# Mutating an antibody Fv against yeast mL61

The target is large ribosomal subunit protein mL61 from Saccharomyces cerevisiae.

Target sequence: MSKVAQQLKFLNKISATTRLPQILVDPKKYSGLRLTFQTKNHNGHMGARVFWHNYLPTLQFYNPRMKFDVIRIKNEDKQKSVPCKLEILSHEGSVVETIDMRNKMHEDIMKDLLDKIEHVPLPENEIIRVGPQESII

Starting heavy chain (HC) and light chain (LC), each numbered sequentially: VH: QVQLVQSGAEVKKPGASVKVSCKASGYTFTYSELNWMRQAPGQGLEWMGWIYTAFNSTKYADKFQGRVTFTLDTSISTAYMELSRLRSDDTAVYYCARGSPVSFYFGYWGQGTLVTVSS VL: DVVMTQSPLSLPVTLGQPASISCRSSQSVQTSFGSTLLHWYLQKPGQSPQLLIYKASNRFSGVPDRFSGSGSGTDFTLKISRVEAEDVGVYYCMQSLYLPDTFGQGTKLEIK

Modelled complex:
Amino acid sequence: MSKVAQQLKFLNKISATTRLPQILVDPKKYSGLRLTFQTKNHNGHMGARVFWHNYLPTLQFYNPRMKFDVIRIKNEDKQKSVPCKLEILSHEGSVVETIDMRNKMHEDIMKDLLDKIEHVPLPENEIIRVGPQESII
Amino acid sequence: QVQLVQSGAEVKKPGASVKVSCKASGYTFTYSELNWMRQAPGQGLEWMGWIYTAFNSTKYADKFQGRVTFTLDTSISTAYMELSRLRSDDTAVYYCARGSPVSFYFGYWGQGTLVTVSS
Amino acid sequence: DVVMTQSPLSLPVTLGQPASISCRSSQSVQTSFGSTLLHWYLQKPGQSPQLLIYKASNRFSGVPDRFSGSGSGTDFTLKISRVEAEDVGVYYCMQSLYLPDTFGQGTKLEIK
């Protein structure tokens, strides 16, 4: 597979094939999302990391006016518990909702987000698919 | 084909209100920003605000806050802009335009509605 | 508010010659994914504005390939490789990343 074909596959994963986070969020109500979790995967933090890598890019792609902050906490001690949370932010900077990400799969974290945040799914004809002659970035 | 058709020209006295309609066809009305701009004679384009049809959410430019109201009638795919307490410097052509859902560029514009405010 | 500054404001051009219009934003209009939300419109005499270029460099459907856009960060350029009579009008840049959406002052292109 050529370098161009590999780049297109990566871009289309963000824009088109990762379906669950293909939503529009009400820009009047929310300024962004903030993820807080540890750098190591122990104590149930793996799902937060997978959400960050696999879902957050698609959310950012379709909601470019929102801010997406990721805060990583260094914690080497498997006996110590640190925050593992997803916060929905208002324009005034307050936390509207908090979602506990601990011990959840990334898909379940996304479903919890959909239950809390006002959104609409993108219709199929608005999903962006990148061909050889187009740039999405 | 995507079309935005606006209501006809209006002549108003200072202190009155005007309501301009924008009827959409050829696309799914519920997934777009519908933006309102105006252009005074010989002047540039000025953004007045938008209505996000999916959420019925409005944003007004600060200059117009308190004087402008955007509304929808989704049953006939029509948006409305009402501007109150008109002044002579509100004389302008008023445009609606469809904003794309991700990049917010205006690919389709209405034909414009001239509003003349004269004493 | 993001201020968009166009240069020149008046552009007389000889038919068939190239033309270049500059637009500068007071802050970056680039998303975290690197997309640039800077767009160009042409308003021909007596008409509504029409989209020419979206996201700095992408030609909208039906726009001739003599139009091209470039730039990143805060400095953007619209080029016409050979000006035709139908290109007469006022050109506007617009940013759409930060609300309110803001336009440049316009550049009036005319044939001299």

Every structure and binding effect here is computed, a judgement of a predicted interface rather than a measurement.

## Trial 1: LC Phe33→Asn

Q: What happens to binding in the LC Phe33→Asn variant?

A: It is predicted to fall, so the starting design remains the current lead. This CDR-L1 ring lies against target Ile14, Pro57, Gln60 and Phe61, whereas asparagine only hydrogen-bonds to the Gln60 backbone. In this pose, that bond apparently cannot repay the lost packing.

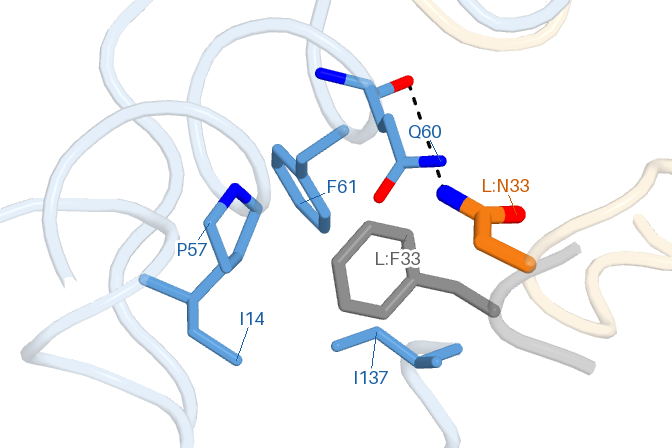
LC Phe33→Asn, with the old side chain gray, the new one orange, and target residues including Ile14, Pro57, Gln60 and Phe61 blue. Only one of the repeated predictions is pictured each time, with dashes for its possible hydrogen bonds; the description keeps to bonds found in a majority of the models.

## Trial 2: HC Tyr31→Leu

Q: Is HC Tyr31→Leu favourable or unfavourable for binding?

A: Neither; it is predicted to be neutral and is not kept. In CDR-H1, tyrosine touches target Val120 and Pro123, while leucine reaches only Pro123. The ring seems dispensable.

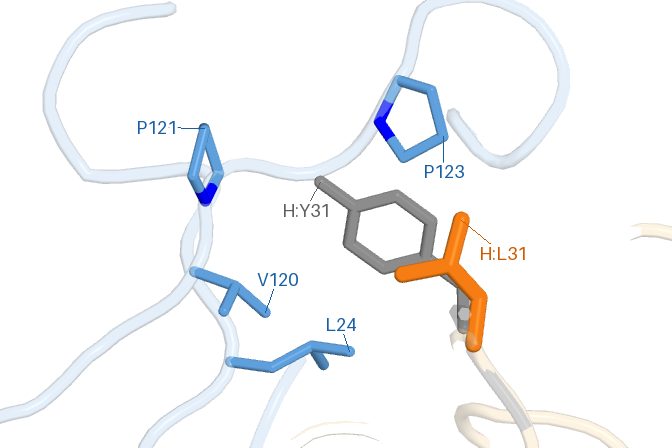
HC Tyr31→Leu beside target Leu24, Val120 and Pro123.

## Trial 3: LC Thr31→Trp

Q: How does LC Thr31→Trp affect affinity?

A: Predicted affinity drops sharply, and the current lead stands. The small CDR-L1 threonine rests on target Pro64. With tryptophan, the complex cannot be modelled reliably, perhaps because the indole finds no room.

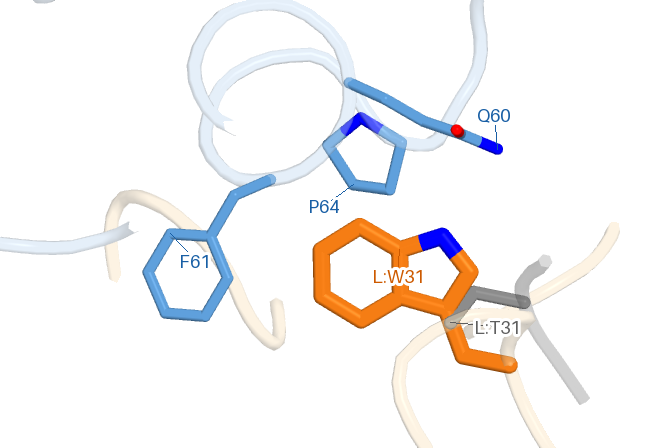
LC Thr31→Trp with target Gln60, Phe61 and Pro64.

## Trial 4: HC Phe104→Leu

Q: What happens to binding with HC Phe104→Leu?

A: It is predicted to rise, and this becomes the current lead. Both CDR-H3 side chains meet target Pro64 and Arg65, but their surroundings shift. HC Val102 gains target Phe61, LC Ser32 bonds to the target Phe68 backbone, and LC Phe33 trades target Ile14 for Leu56. The smaller hydrophobe may let the loops settle better.

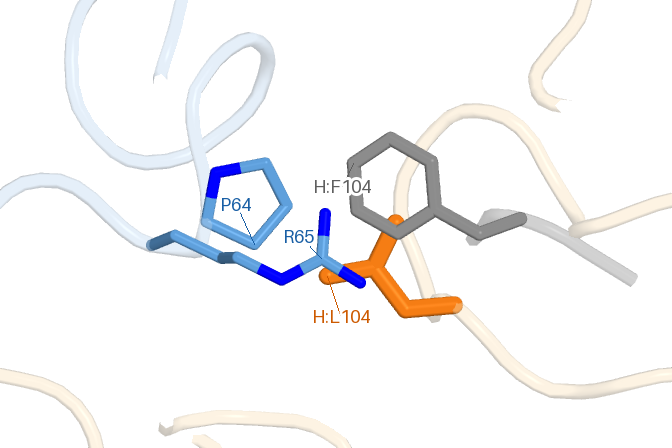
HC Phe104→Leu beside target Pro64 and Arg65.

## Trial 5: HC Tyr31→Phe

Q: Does HC Tyr31→Phe help or hinder binding?

A: Neither, by prediction, so it is set aside. Tyrosine now only grazes target Leu24, whereas phenylalanine nestles among Leu24, Val120, Leu122, Pro123 and Glu126. More contact need not bring improvement, and LC Ser32 meanwhile loses its bond to target Phe68.

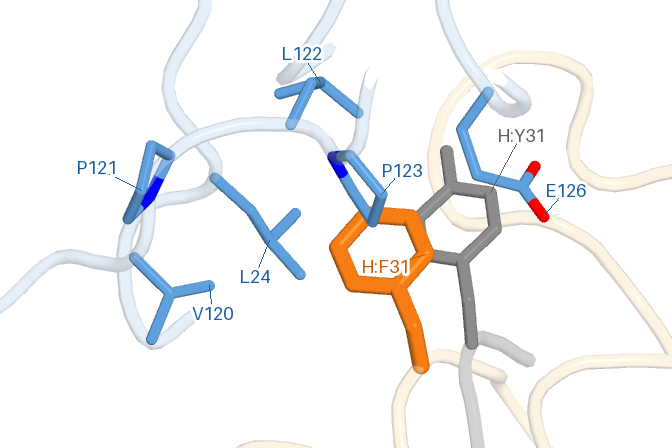
HC Tyr31→Phe among target Leu24, Val120, Leu122, Pro123 and Glu126.

## Trial 6: LC Phe33→Asn

Q: With HC Leu104 present, what does LC Phe33→Asn do to affinity?

A: No discernible change is predicted, and the current lead stays. The ring covers target Leu56, Pro57, Gln60 and Phe68, while asparagine merely brushes Gln60. The earlier penalty is gone, possibly because the ring has already left target Ile14 and Phe61. A mutation's cost can depend on its background.

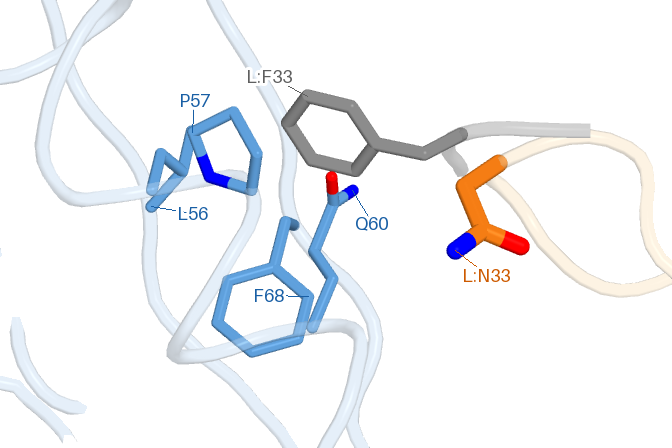
LC Phe33→Asn near target Leu56, Pro57, Gln60 and Phe68.

## Trial 7: LC Thr31→Asn and LC Phe33→Asn

Q: Where does binding go when LC Thr31→Asn accompanies LC Phe33→Asn?

A: It is expected to stay put, and neither is kept. LC position 31 swaps contact with target Gln60 for a hydrogen bond to the Pro64 backbone. Of the ring's partners, LC Asn33 retains only target Gln60. Small polar residues seem acceptable beside this exposed backbone.

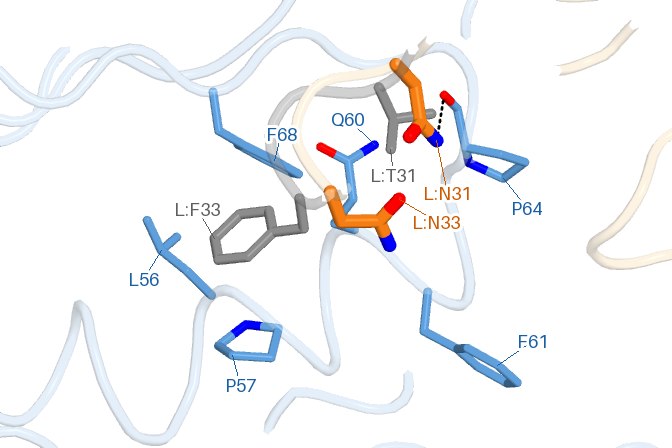
LC Thr31→Asn and LC Phe33→Asn with target Pro57, Gln60, Pro64 and Phe68.

## Trial 8: LC Ser32→Gly

Q: Is LC Ser32→Gly favourable or unfavourable?

A: It looks neutral in the prediction and is not adopted. This CDR-L1 serine hydrogen-bonds to target Gln60 and the Phe68 backbone, while glycine hardly reaches Gln60. Such bonds may gain little over bonds to water.

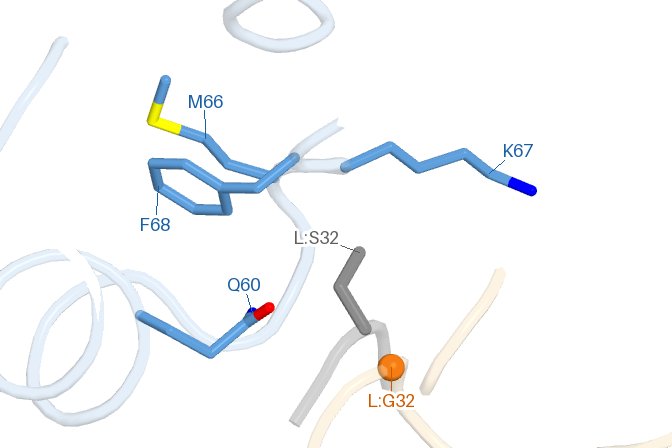
LC Ser32→Gly near target Gln60, Lys67 and Phe68.

## Trial 9: HC Phe55→Val and HC Thr58→Glu

Q: How do HC Phe55→Val and HC Thr58→Glu together affect affinity?

A: Predicted affinity increases, and both CDR-H2 mutations enter the current lead. Valine keeps target Leu24, Val25 and Asp26 but releases His119 and Val120. Glutamate preserves threonine's backbone hydrogen bond to target Lys28, which HC Lys59 now also touches. A negative charge near that lysine may help, but this trial cannot divide the credit.

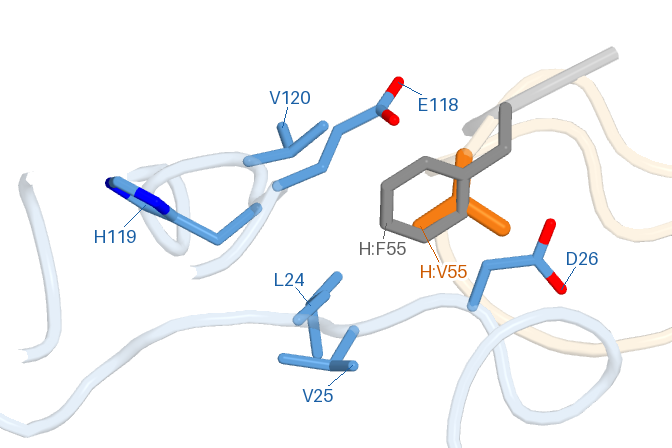
HC Phe55→Val with target Leu24, Val25, Asp26, His119 and Val120.

## Trial 10: HC Thr53→Ala

Q: What happens to binding in the HC Thr53→Ala variant?

A: It is predicted to go up, and alanine joins the current lead. Neither residue at this CDR-H2 position touches the target consistently, so contacts do not explain the gain. An effect on loop shape is one possibility.

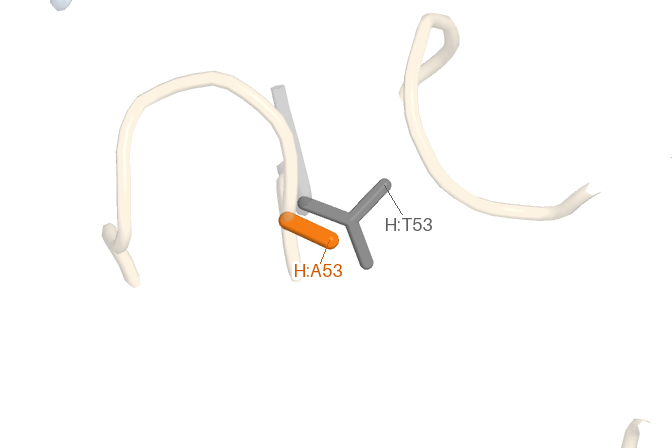
HC Thr53→Ala, with no target residue close enough to draw.

## Trial 11: HC Val55→Phe

Q: Is the reversal HC Val55→Phe favourable or unfavourable?

A: Unfavourable, by prediction, so valine stays. Phenylalanine keeps target Leu24, Val25 and Asp26 and regains Val120, but HC Lys59 loses target Lys28. Tested alone, this position prefers valine, perhaps because a compact side chain seats the loop better.

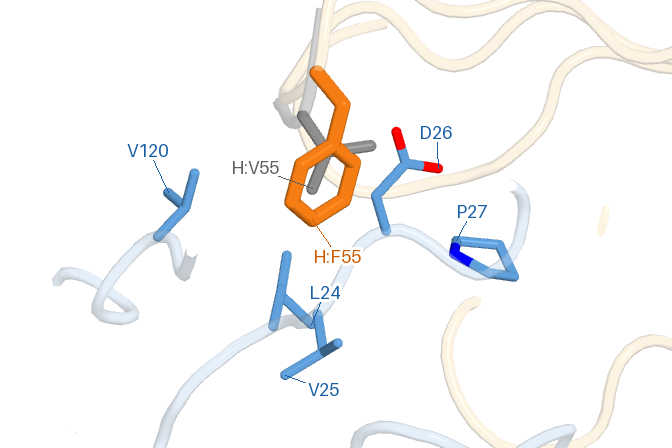
HC Val55→Phe beside target Leu24, Val25, Asp26 and Val120.

## Trial 12: HC Glu58→Ala

Q: What is the effect of HC Glu58→Ala on affinity?

A: Computed affinity falls steeply, and glutamate stays. Its backbone bonds to target Lys28, while the alanine variant yields no trustworthy placement. Alanine could make the same bond, and uncharged threonine does, so neither that contact nor lost charge fully explains the drop.

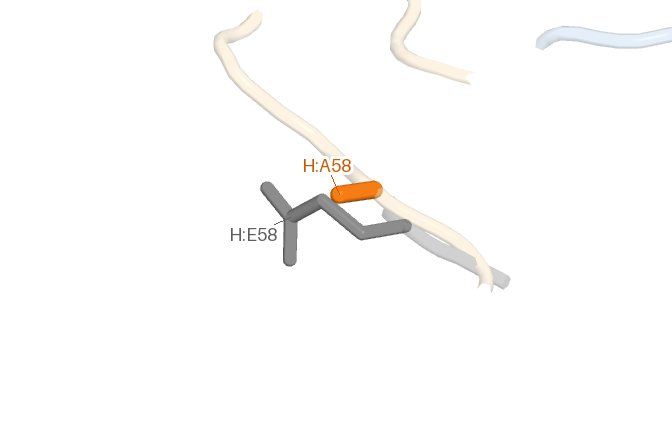
HC Glu58→Ala, with the old binder laid onto the new pose and no target residue near enough to draw.

## Trial 13: HC Trp50→Tyr and HC Leu104→Met

Q: What becomes of binding with HC Trp50→Tyr plus HC Leu104→Met?

A: It is predicted to weaken greatly, and both are discarded. In CDR-H2, tryptophan presses on target Pro27, whereas tyrosine only skims Pro27 and Lys28. Methionine keeps leucine's contact with target Pro64 but loses Arg65. Packing thins at both sites, and either could be responsible.

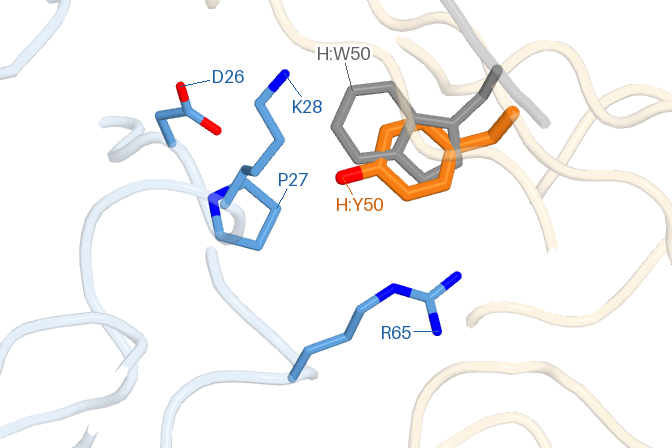
HC Trp50→Tyr near target Pro27, Lys28 and Arg65.

## Trial 14: LC Ser32→Tyr and LC Ser96→Trp

Q: Does pairing LC Ser32→Tyr with LC Ser96→Trp help or hinder?

A: It is predicted to hinder binding severely, so the current lead holds. Tyrosine reaches target Trp52 and Val70 but gives up serine's hydrogen bonds to Gln60 and Phe68. In CDR-L3, tryptophan keeps the backbone bond to target Arg65 and adds packing against Pro64 and Arg65. HC Val102, however, loses target Phe61 and Tyr62, suggesting that the added bulk displaces CDR-H3.

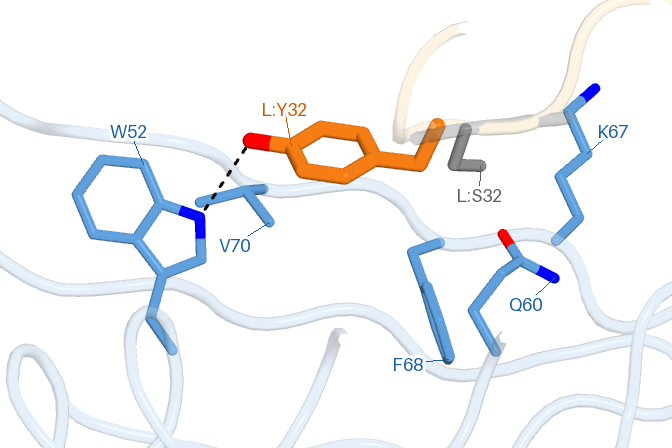
LC Ser32→Tyr with target Trp52, Gln60, Phe68 and Val70.

## Trial 15: HC Tyr52→Trp and LC Asp101→Leu

Q: How does affinity respond to HC Tyr52→Trp with LC Asp101→Leu?

A: Modelled affinity decreases greatly, and neither is kept. The CDR-H2 tryptophan retains target Pro27 and adds Leu24. In CDR-L3, leucine cannot replace aspartate's salt bridge to target Arg65. Depriving that charge of a partner is a plausible cause, though the mutations are not separated.

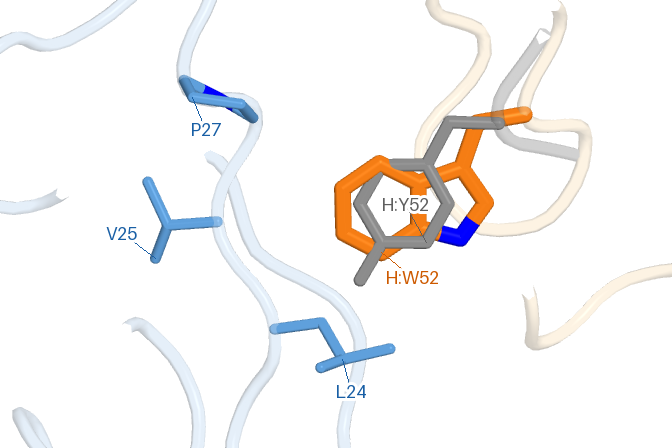
HC Tyr52→Trp beside target Leu24, Val25 and Pro27.

## Trial 16: HC Ala54→Met

Q: What happens to binding with HC Ala54→Met?

A: It is expected to hold steady, so alanine remains. This CDR-H2 residue scarcely meets target Leu24 and Val120. Methionine extends onto target Leu24 and Pro123, but HC Val55 loses target Val25, and the changes may cancel.

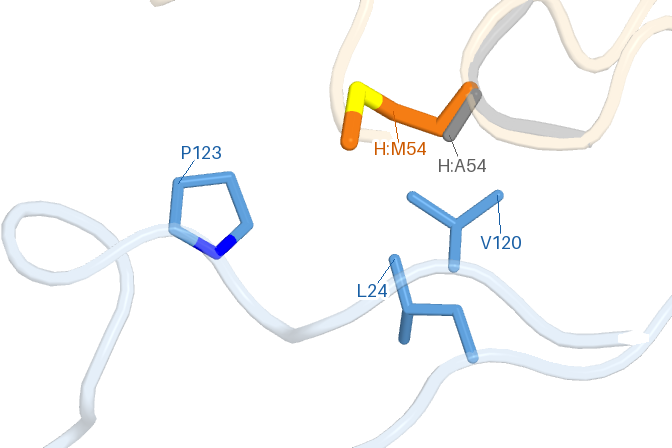
HC Ala54→Met near target Leu24, Val120 and Pro123.

## Trial 17: HC Glu58→Thr

Q: Is the reversal HC Glu58→Thr favourable or unfavourable?

A: The prediction is unfavourable, and the current lead keeps glutamate. The backbone bond to target Lys28 survives, but HC Lys59 no longer touches that lysine. Glutamate's side chain therefore seems to matter, perhaps through longer-range attraction or loop positioning, since no salt bridge is modelled.

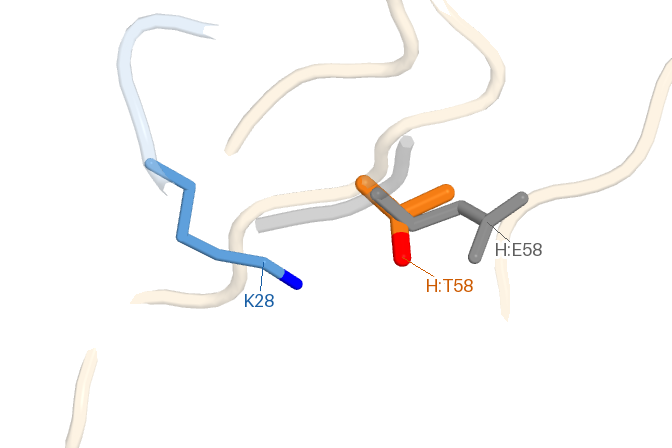
HC Glu58→Thr beside target Lys28.

## Trial 18: HC Val102→Trp

Q: What does HC Val102→Trp do to affinity?

A: Predicted affinity plunges, and valine is retained. This CDR-H3 residue fits against target Phe61, Tyr62 and Ile128, whereas tryptophan leaves the binding arrangement uncertain. The hydrophobic patch probably lacks space for so large a ring.

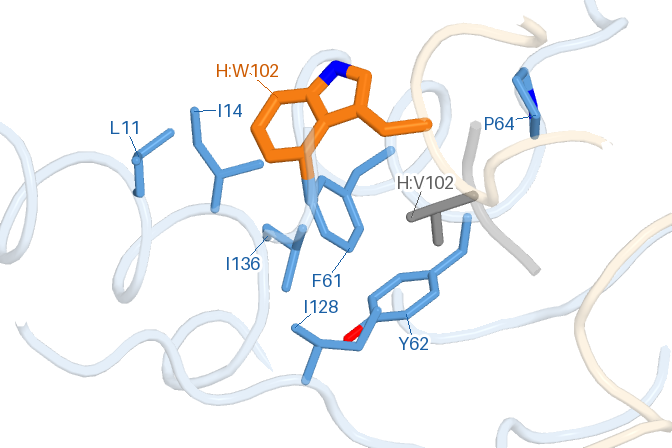
HC Val102→Trp among target Phe61, Tyr62, Ile128 and Ile136.

## Trial 19: HC Tyr31→Val and LC Ser32→His

Q: Where does binding go with HC Tyr31→Val and LC Ser32→His?

A: It is predicted to stay about level, and neither is carried forward. Valine keeps target Leu24 and Glu126 but loses Pro123. Histidine preserves serine's contacts with target Gln60 and Phe68, adding a hydrogen bond to Trp52 and contact with Val70. Both positions appear tolerant, although opposing effects could be hidden.

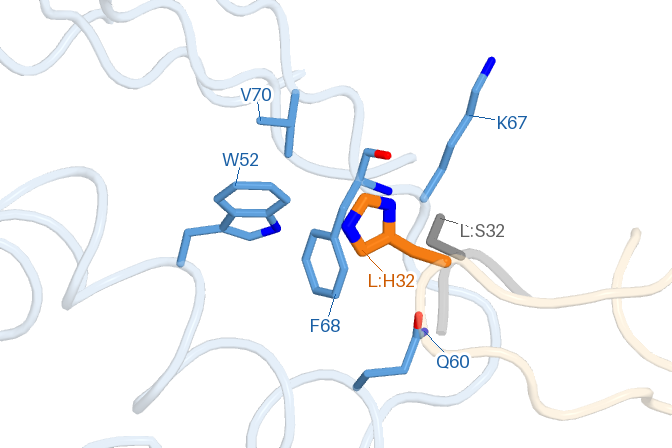
LC Ser32→His with target Trp52, Gln60, Phe68 and Val70.

## The final design and what mL61 wants

The best design comes from trial 10 and is predicted to bind far better than the start. It carries HC Thr53→Ala, Phe55→Val, Thr58→Glu and Phe104→Leu, with the LC unchanged.

Final sequences: VH: QVQLVQSGAEVKKPGASVKVSCKASGYTFTYSELNWMRQAPGQGLEWMGWIYAAVNSEKYADKFQGRVTFTLDTSISTAYMELSRLRSDDTAVYYCARGSPVSLYFGYWGQGTLVTVSS VL: DVVMTQSPLSLPVTLGQPASISCRSSQSVQTSFGSTLLHWYLQKPGQSPQLLIYKASNRFSGVPDRFSGSGSGTDFTLKISRVEAEDVGVYYCMQSLYLPDTFGQGTKLEIK

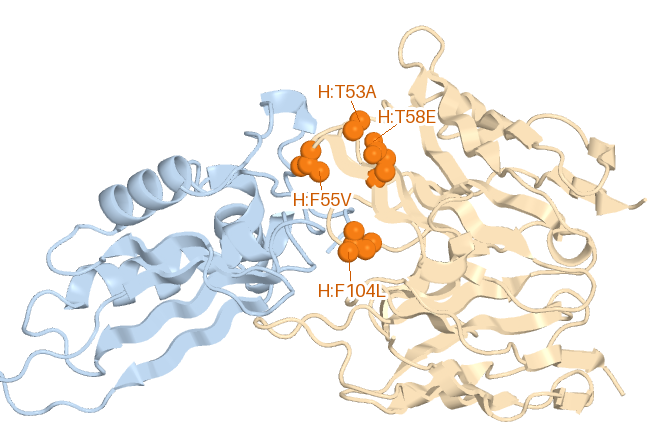
The final complex, with the target pale blue, the binder pale orange and side chains that differ from the start as orange spheres.

The predictions favour acidic partners for target Arg65, supplied by HC Glu33 and LC Asp101, along with a backbone bond from LC Ser96. They also favour modestly sized hydrophobes: HC Val102 against target Phe61, Tyr62 and Ile128, and HC Leu104 against target Pro64 and Arg65.

Along target Leu24 to Lys28, the preferred CDR-H2 has compact valine at HC 55, glutamate at HC 58 and alanine at the noncontacting HC 53, with the rings of HC Trp50 and Tyr52 on target Pro27. HC 31 and 54 and LC 32 allow more variety, as does LC 33 once HC Leu104 is present.

The predictions argue against tryptophan at LC 31 or HC 102, phenylalanine at HC 55, and alanine or threonine at HC 58. Paired mutations also suggest caution about shrinking HC Trp50, enlarging LC Ser96 or removing the charge of LC Asp101. Overall, they favour well-fitting side chains and matched charges over bulk that simply adds contacts.